Biochemist: The target is an HTH LytTR-type domain-containing protein from Bacillales, with this sequence: MNLIAQHPYIKVEKKVEGLSQVVIEIDRVIYLYQDKVVTQHREFPIQIVRDFSFREIANEGGMLYLHSTRGVFAYTVKTSPEAFISAYKSHFK

The starting minibinder is: MIITLEEGLKLAEKAKKEAGKDSKAFLQVYKWIKQDIYELLDQNNGEVTKEEQKKEFRSRLKYFKAAKGEGMTKEEYDNTVYFYEYLIENA

A model of the two together, with the target as the first chain:
């Protein structure tokens, strides 16, 4: 099983503590393999993955989008995923 | 009423058994549906109400039908609709 690329993403949780809301970030990773893309709870067979795109929202962070035949999936990233996207495109385009 | 991950997965398994299918295409859809359930519970810190589950799967079904099955076989489309409808009606 050959890893081609990976990129960190986060899950943001909001918890209420007293009168305020606390934001918690859980570190996760999206992995690109020859035959699939793997996230915390989902495997995308590579044949259903159509593209990746990135929308910068705040300085260096933003949303990484996975475009698939079964929908669009969004991942909150704190650093630019352009190396990950480039690896995908050079391997599968 | 609260639905846990275990209860959601059991409902999906019941849907699979009632369909009586075991083709590769059907089992791939079943796997995808289980992943939908994992994500729903993860997004809701491990628990959802029955109404929250129904609302989520109704929304997913609506978006899925709007795509009109582009990029998938008729079998994949029909099996996906079956599972979403089952999870909506039997939550």
């Amino acid at each position: 099983m050959n890893l081609i690329a990976q990129h960190p993403y986060i899950k943001v949780e909001k918890k209420v503590e007293g009168l305020s809301q606390v934001v918690i970030e859980i570190d996760r990773v999206i992995y690109l393999y020859q035959d699939k893309v793997v996230t915390q709870h989902r495997e995308f067979p590579i044949q259903i993955v159509r593209d990746f795109s990135f929308r910068e929202i705040a300085n260096e962070g933003g949303m990484l989008y996975l475009h698939s035949t079964r929908g669009v999936f969004a991942y909150t990233v704190k650093t630019s995923p352009e190396a990950f996207i480039s690896a995908y495109k050079s391997h599968f385009k | 009423m609260i639905i846990t991950l275990e209860e959601g997965l059991k409902l999906a398994e019941k849907a699979k058994k009632e369909a009586g299918k075991d083709s590769k295409a059907f089992l791939q859809v079943y796997k995808w549906i289980k992943q939908d359930i994992y994500e729903l519970l993860d997004q809701n810190n491990g628990e959802v109400t029955k109404e929250e589950q129904k609302k989520e799967f109704r929304s997913r079904l609506k978006y899925f039908k709007a795509a009109k099955g582009e990029g998938m076989t008729k079998e994949e489309y029909d099996n996906t609709v079956y599972f979403y409808e089952y999870l909506i009606e039997n939550a």

All structures and binding outcomes here are predictions, with no measurements behind them.

Would W32Y+D42T change the predicted binding?

Structural biologist: Yes, it is predicted to be far weaker. In the starting design, our baseline, binder Trp32 lies against target Arg42, Phe44, Ile48, Arg70 and Phe73, while binder Asp42 forms salt bridges with target Lys11 and Arg28. The mutant cannot be placed reliably. A smaller ring, a lost charge or both could be responsible.

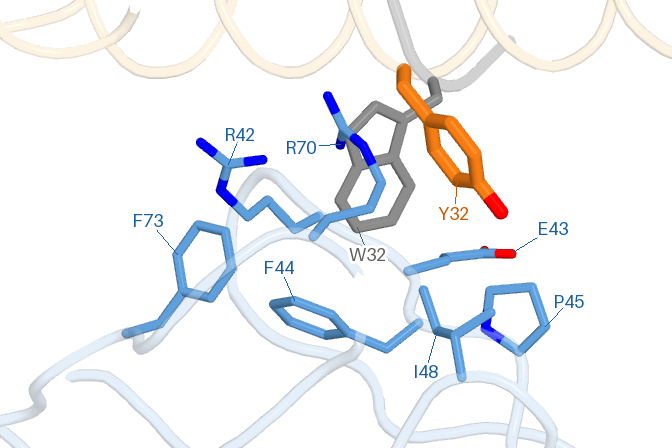
W32Y beside target Arg42, Phe44 and Ile48, with the old side chain gray, the new one orange and target residues blue. Here and below, any dashes link polar atoms that lie close in one sampled model; the text goes by what most predictions agree on, which may be fewer bonds.

Biochemist: In what direction, if any, would E39D+F64L move predicted binding?

Structural biologist: Upward, and this mutant becomes the baseline. In binder helix 2, the shorter Asp39 keeps the salt bridge to target Arg42. Position 64 in helix 3 has no steady target contact either way. Elsewhere, binder Tyr63 and Met72 gain packing against target Arg70, and binder Glu70 pairs with target Arg50, although hydrogen bonds to target His41 and Arg70 disappear. The interface seems to resettle, but neither substitution can be credited alone.

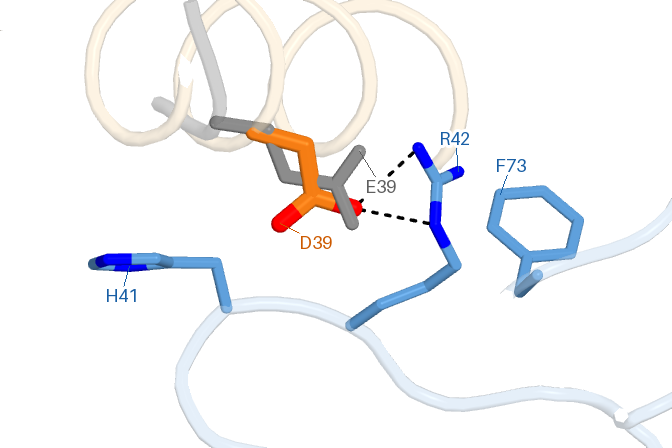
E39D with target His41, Arg42 and Phe73.

Biochemist: Is Q35L+D36E expected to impair binding?

Structural biologist: Yes, predicted binding is badly impaired. Binder Gln35 rests against target Arg42 and hydrogen-bonds to the backbone of target Glu43. Leucine's side chain cannot make that bond and meets target His41 instead, which may contribute. Binder Glu36 reaches target Arg70 as well as Arg42, so an extra salt bridge is no guarantee of improvement.

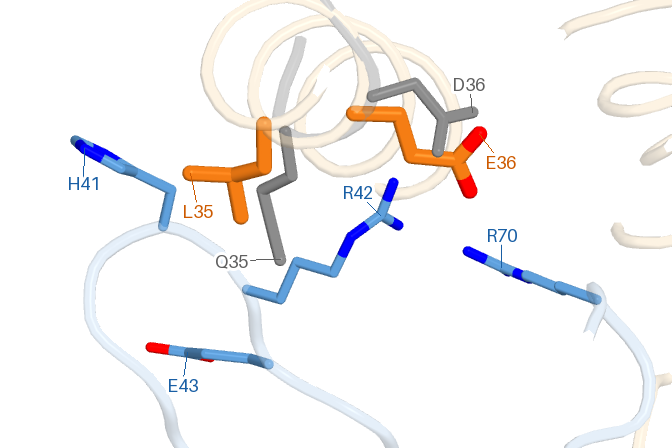
Q35L+D36E with target His41, Arg42, Glu43 and Arg70.

Biochemist: Suppose D36N+D39G+R60H were present. Would the predicted binding be poorer?

Structural biologist: Yes, much poorer in the model. Binder Asp36 and Asp39 both pair with the positive charge of target Arg42. Asn36 offers only a hydrogen bond, and Gly39 hardly reaches it. Binder His60 gains contacts with target Phe73 and the Arg70 backbone, but losing the acids probably outweighs them.

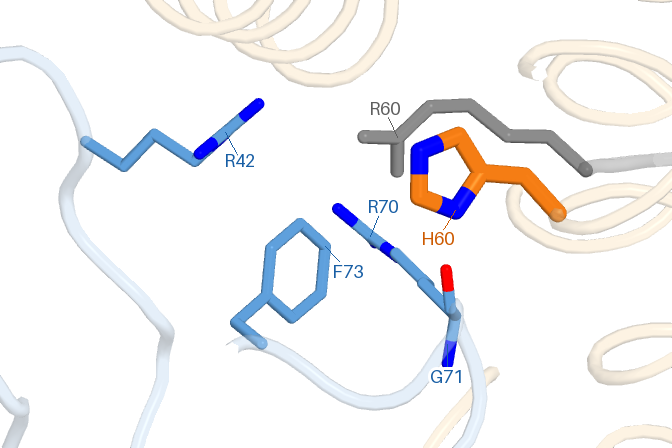
R60H with target Arg42, Arg70 and Phe73.

Biochemist: Would the D39E+R60Q+G71Y+M72L mutant be expected to lose grip?

Structural biologist: Yes, its predicted grip loosens sharply. In the baseline, the binder's loop residue Gly71 grazes target Ile48 and Thr69, and its neighbor Met72 leans on target Arg70. Tyrosine might strain that loop, and D39E undoes an accepted substitution, but without a dependable bound structure the cause stays open.

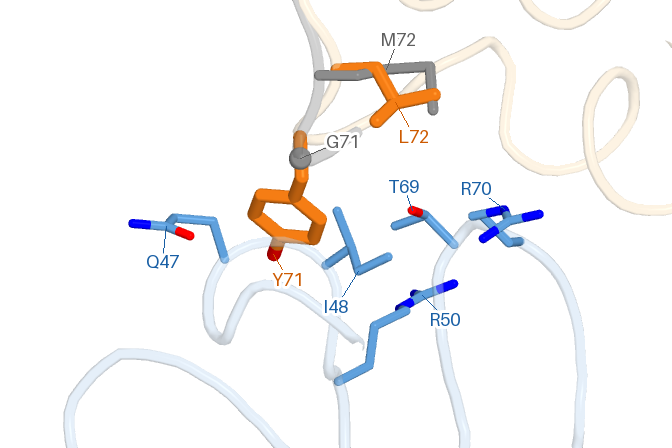
G71Y+M72L with target Ile48, Thr69 and Arg70.

Biochemist: Is Q35L+D36S+E70W predicted to be a stronger binder?

Structural biologist: No, it is computed to be far weaker. It removes the side chains that hydrogen-bond to the target's Glu43 backbone and pair with its Arg42 and Arg50. Losing those polar partners is a plausible cause, though the new contacts are too uncertain to describe.

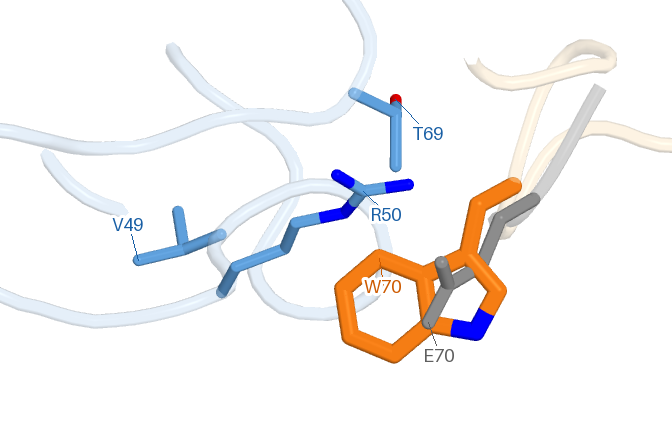
E70W laid onto the baseline's pose, near target Val49, Arg50 and Thr69.

Biochemist: Would Y38L+D39Q+D42Y bind any differently from the baseline in the model?

Structural biologist: Yes, modelled binding is much weaker, with no reliable placement. Binder Tyr38 normally sits against target His41, Asp39 pairs with target Arg42, and Asp42 with target Lys11 and Arg28. Neutralizing both acids probably leaves helix 2 poorly matched to this basic surface.

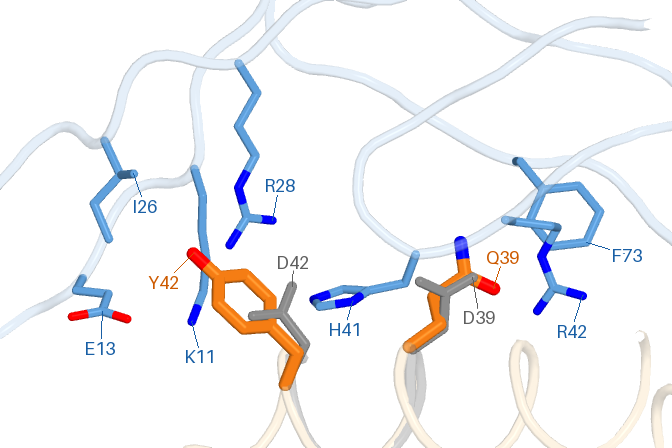
D42Y+D39Q laid onto the baseline's pose, near target Lys11, Arg28, His41 and Arg42.

Biochemist: Which way, if at all, would W32H+Q35D+R60V shift predicted binding?

Structural biologist: Steeply downward. Removing binder Arg60 should ease repulsion from target Arg42, but histidine offers less packing surface than binder Trp32, and aspartate lacks the hydrogen-bond donor of binder Gln35. No trustworthy complex emerges to separate these possibilities.

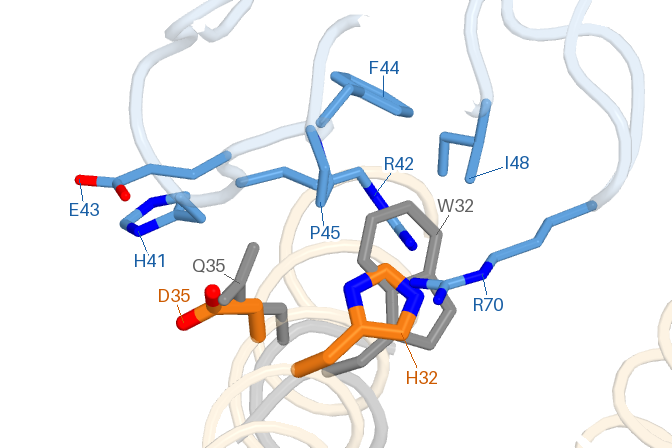
W32H+Q35D with target Arg42, Glu43, Phe44 and Ile48.

Biochemist: Does K31S+D39A+A67E+G71N impair computed binding?

Structural biologist: Yes, computed binding suffers severely. The binder gives up Lys31 and Asp39, the salt-bridge partners of target Glu43 and Arg42, and enlarges two small residues that skim target Thr69. Lost charge pairing or crowding could explain it, but the mutant's position on the target is unresolved.

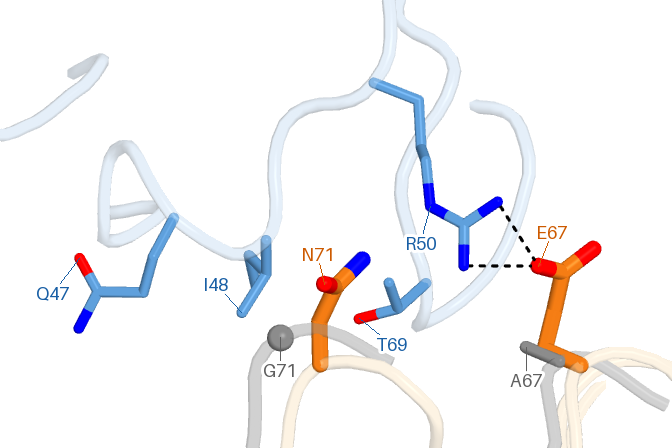
G71N+A67E with target Ile48, Arg50 and Thr69.

Biochemist: Suppose the binder carried W32Y+D42Q+G71H+M72Y. Would you expect a poorer binder?

Structural biologist: Yes, a far poorer one is predicted, with no settled binding mode. Glutamine cannot reproduce the salt bridges from binder Asp42 to target Lys11 and Arg28. However, binder Trp32 and Met72, both touching target Arg70, change too, as does the loop glycine, so the blame may be shared.

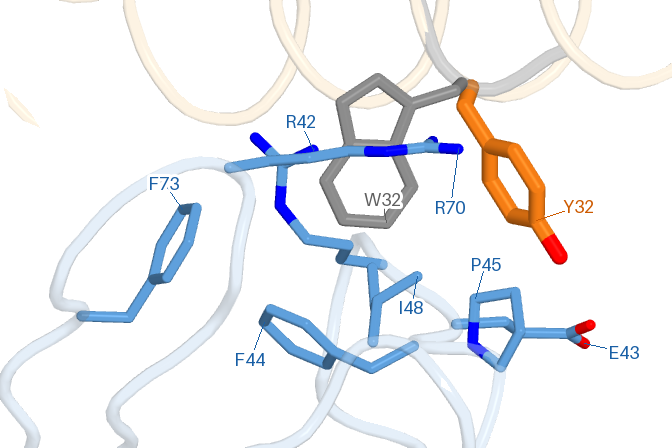
W32Y laid onto the baseline's pose, near target Arg42, Phe44, Ile48 and Arg70.

Biochemist: If D39N+A67L were made, would its modelled grip loosen?

Structural biologist: Yes, the modelled grip loosens greatly. Asparagine keeps roughly the shape of binder Asp39 but lacks its charge for target Arg42, while leucine adds bulk where binder Ala67 just brushes target Thr69. Either could matter, and there is no credible docked structure to inspect.

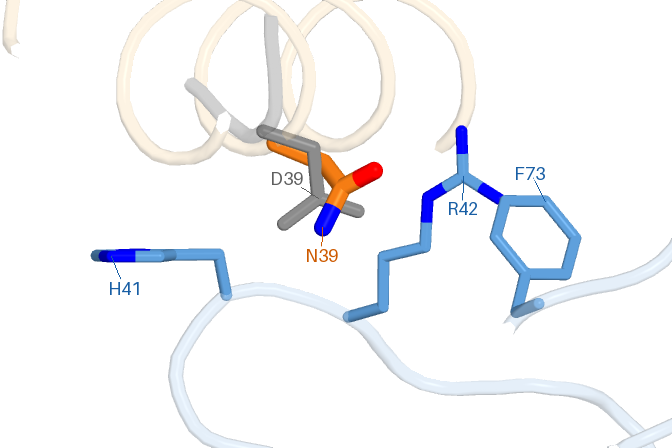
D39N with target His41, Arg42 and Phe73.

Biochemist: Does D42E+Y63W+A67E come out as a stronger binder in the predictions?

Structural biologist: No, it is predicted to be much weaker. Binder position 42 keeps the charge that suits target Lys11 and Arg28, but grows longer. Binder Tyr63, against target Arg70 and Gly71, also grows, as does binder Ala67. Poor fit is my inference, since the mutant finds no convincing placement.

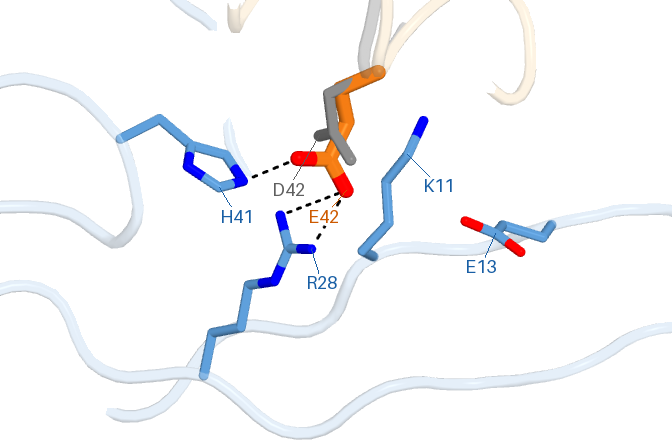
D42E with target Lys11, Glu13, Arg28 and His41.

Biochemist: Would Y38E+R60M+A67N leave predicted binding any different?

Structural biologist: Yes, it is predicted to be stronger, and this becomes the baseline. Binder Glu38 lies against target His41 as tyrosine did. Met60 makes little contact but removes a positive charge near target Arg42. Asn67 turns a glancing contact with target Thr69 into packing and a hydrogen bond to its backbone. Binder Asp36 also gains a salt bridge to target Arg70. Better charge matching and the new bond may explain the gain, which comes even as binder Trp32 leaves target Arg42, Phe44 and Ile48.

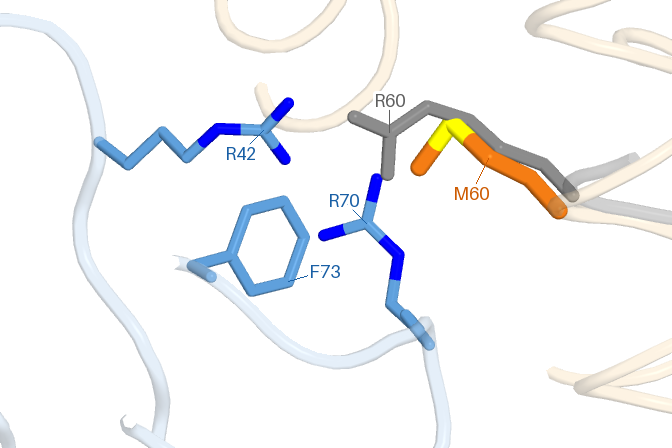
R60M with target Arg42, Arg70 and Phe73.

Biochemist: In what direction, if any, would E38Y+N67A move computed binding?

Structural biologist: Downward, so the baseline stands. This mutant restores two original binder residues while keeping Met60. Tyr38 still meets target His41 and Ala67 still meets target Thr69, but the backbone hydrogen bond is gone. Glu38 and Asn67 therefore help as a pair, perhaps through that bond, though their shares are unknown.

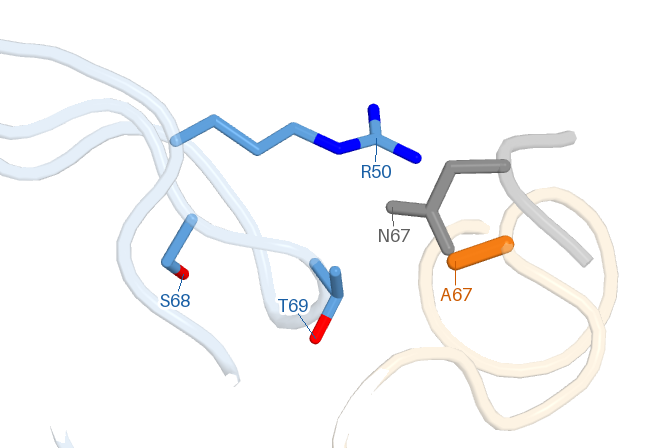
N67A with target Arg50, Ser68 and Thr69.

Biochemist: Is D42H+N45Y predicted to impair binding?

Structural biologist: Yes, predicted binding falls heavily. Binder Asp42 and the nearby loop residue Asn45 both engage target Lys11, the first through a salt bridge and its own backbone, the second through a hydrogen bond. Two rings probably suit that polar site poorly, although their actual arrangement is uncertain.

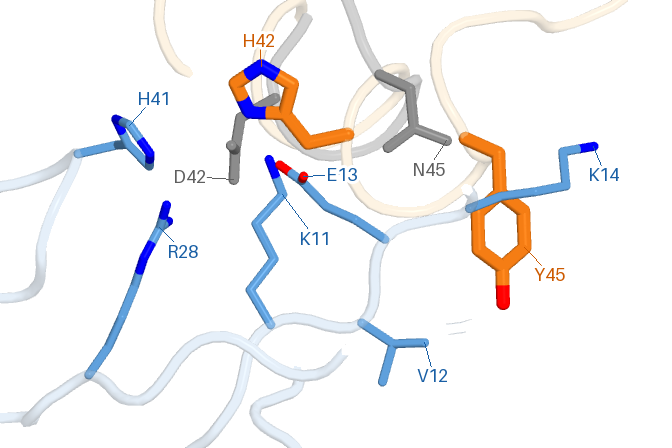
D42H+N45Y with target Lys11, Arg28 and His41.

Biochemist: Suppose W32Q+D39S+D42Q were introduced. Would modelled binding be poorer?

Structural biologist: Yes, far poorer, and the model yields no dependable complex. Binder Trp32, now against target Pro45 and Arg70, loses its ring system, while the acids facing target Arg42, Lys11 and Arg28 become neutral. Helix 2 presumably loses both packing and electrostatic attraction.

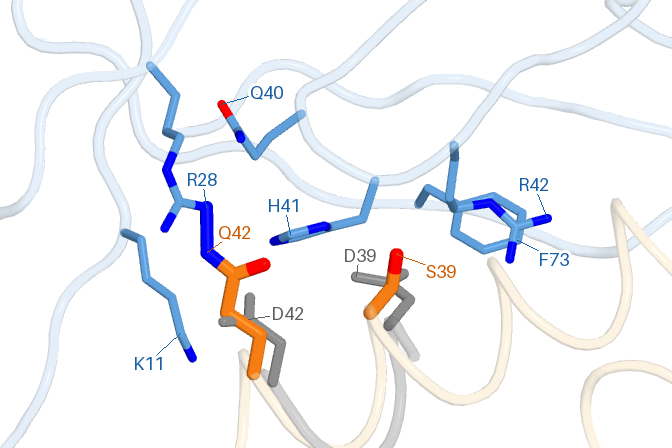
D42Q+D39S with target Lys11, Arg28, His41 and Arg42.

Biochemist: Would D36W+D39Q+N67S be expected to lose its hold on the target?

Structural biologist: Yes, its predicted hold is much looser. Neither new residue at binder positions 36 and 39 can form a salt bridge with target Arg42, and Ser67 may be too short to reach the target's Thr69 backbone. That is chemical reasoning, as the mutant has no clear bound orientation.

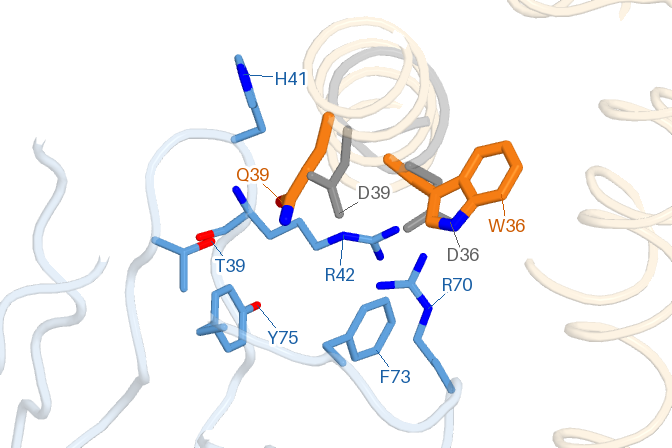
D39Q+D36W laid onto the baseline's pose, near target His41, Arg42, Arg70 and Phe73.

Biochemist: Is I2K+K62E+M72L+Y84F a stronger binder by prediction?

Structural biologist: Yes, it is predicted to be stronger and becomes the baseline. Binder Leu72 keeps methionine's contact with target Thr69 and adds target Ile48, a good nonpolar partner. Binder Phe84 gives up tyrosine's hydrogen bond to target Arg70, which Trp32 also stops touching. Binder positions 2 and 62 have no lasting target contact before or after. The leucine packing is a possible explanation, but it is not isolated, and M72L also appears in an earlier mutant that fares badly.

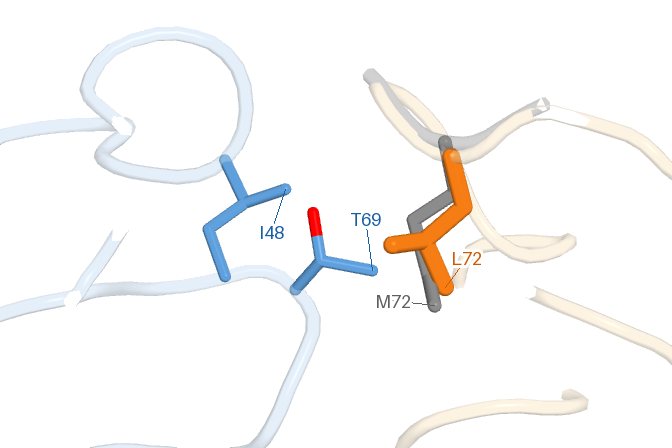
M72L with target Ile48 and Thr69.

Biochemist: Would E38L+D39E+M60Q+G71F alter predicted binding relative to the baseline?

Structural biologist: Yes, it is predicted to be far weaker. Local contacts explain little: binder Leu38 still meets target His41, Glu39 still pairs with target Arg42, and positions 60 and 71 remain marginal. Elsewhere, binder Asn45 and Asn67 lose their hydrogen bonds to target Lys11 and Thr69, and binder Tyr63 leaves target Val72, suggesting a wider shift in fit.

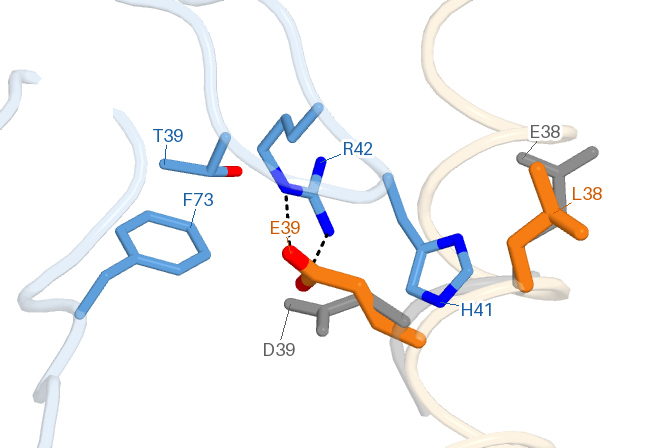
D39E+E38L with target His41, Arg42 and Phe73.

Biochemist: Which design is best overall?

Structural biologist: The one carrying I2K+Y38E+E39D+R60M+K62E+F64L+A67N+M72L+Y84F. It has a confidently modelled interface and is predicted to bind far better than the start. Its sequence is: MKITLEEGLKLAEKAKKEAGKDSKAFLQVYKWIKQDIEDLLDQNNGEVTKEEQKKEFRSMLEYLKANKGEGLTKEEYDNTVYFFEYLIENA

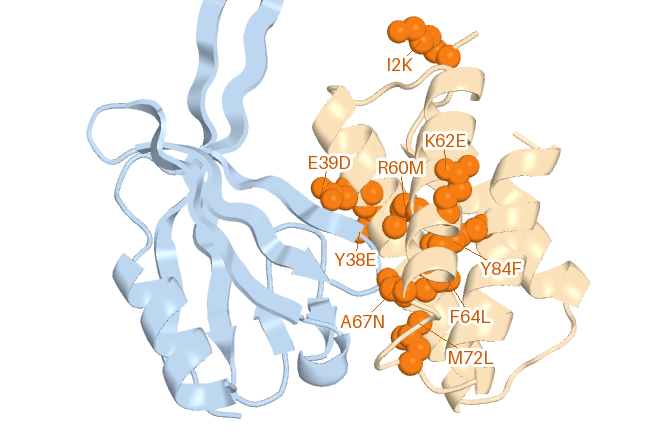
The whole final complex, with the target pale blue, the binder pale orange and side chains that differ from the start as orange spheres.

Biochemist: So what does this target want from a binder?

Structural biologist: The predictions favor short acids along binder helix 2: Asp36 for target Arg42 and Arg70, Asp39 for target Arg42, and Asp42 for target Lys11 and Arg28. Around them, binder Lys31 pairs with target Glu43, Gln35 bonds to that residue's backbone, Trp32 covers target Pro45, Glu38 meets target His41, and Asn45 bonds to target Lys11.

In binder helix 3 and the following loop, they favor uncharged Met60 near the target's arginines, Tyr63 and Asn67 against target Thr69, Glu70 beside target Arg50, and nonpolar Leu72 against target Ile48.

They disfavor neutralizing or lengthening the binder's three key aspartates, replacing its Trp32 or Gln35, and enlarging its Gly71. Every mutant combines substitutions, so these preferences are patterns across predictions, and no single residue's contribution is established.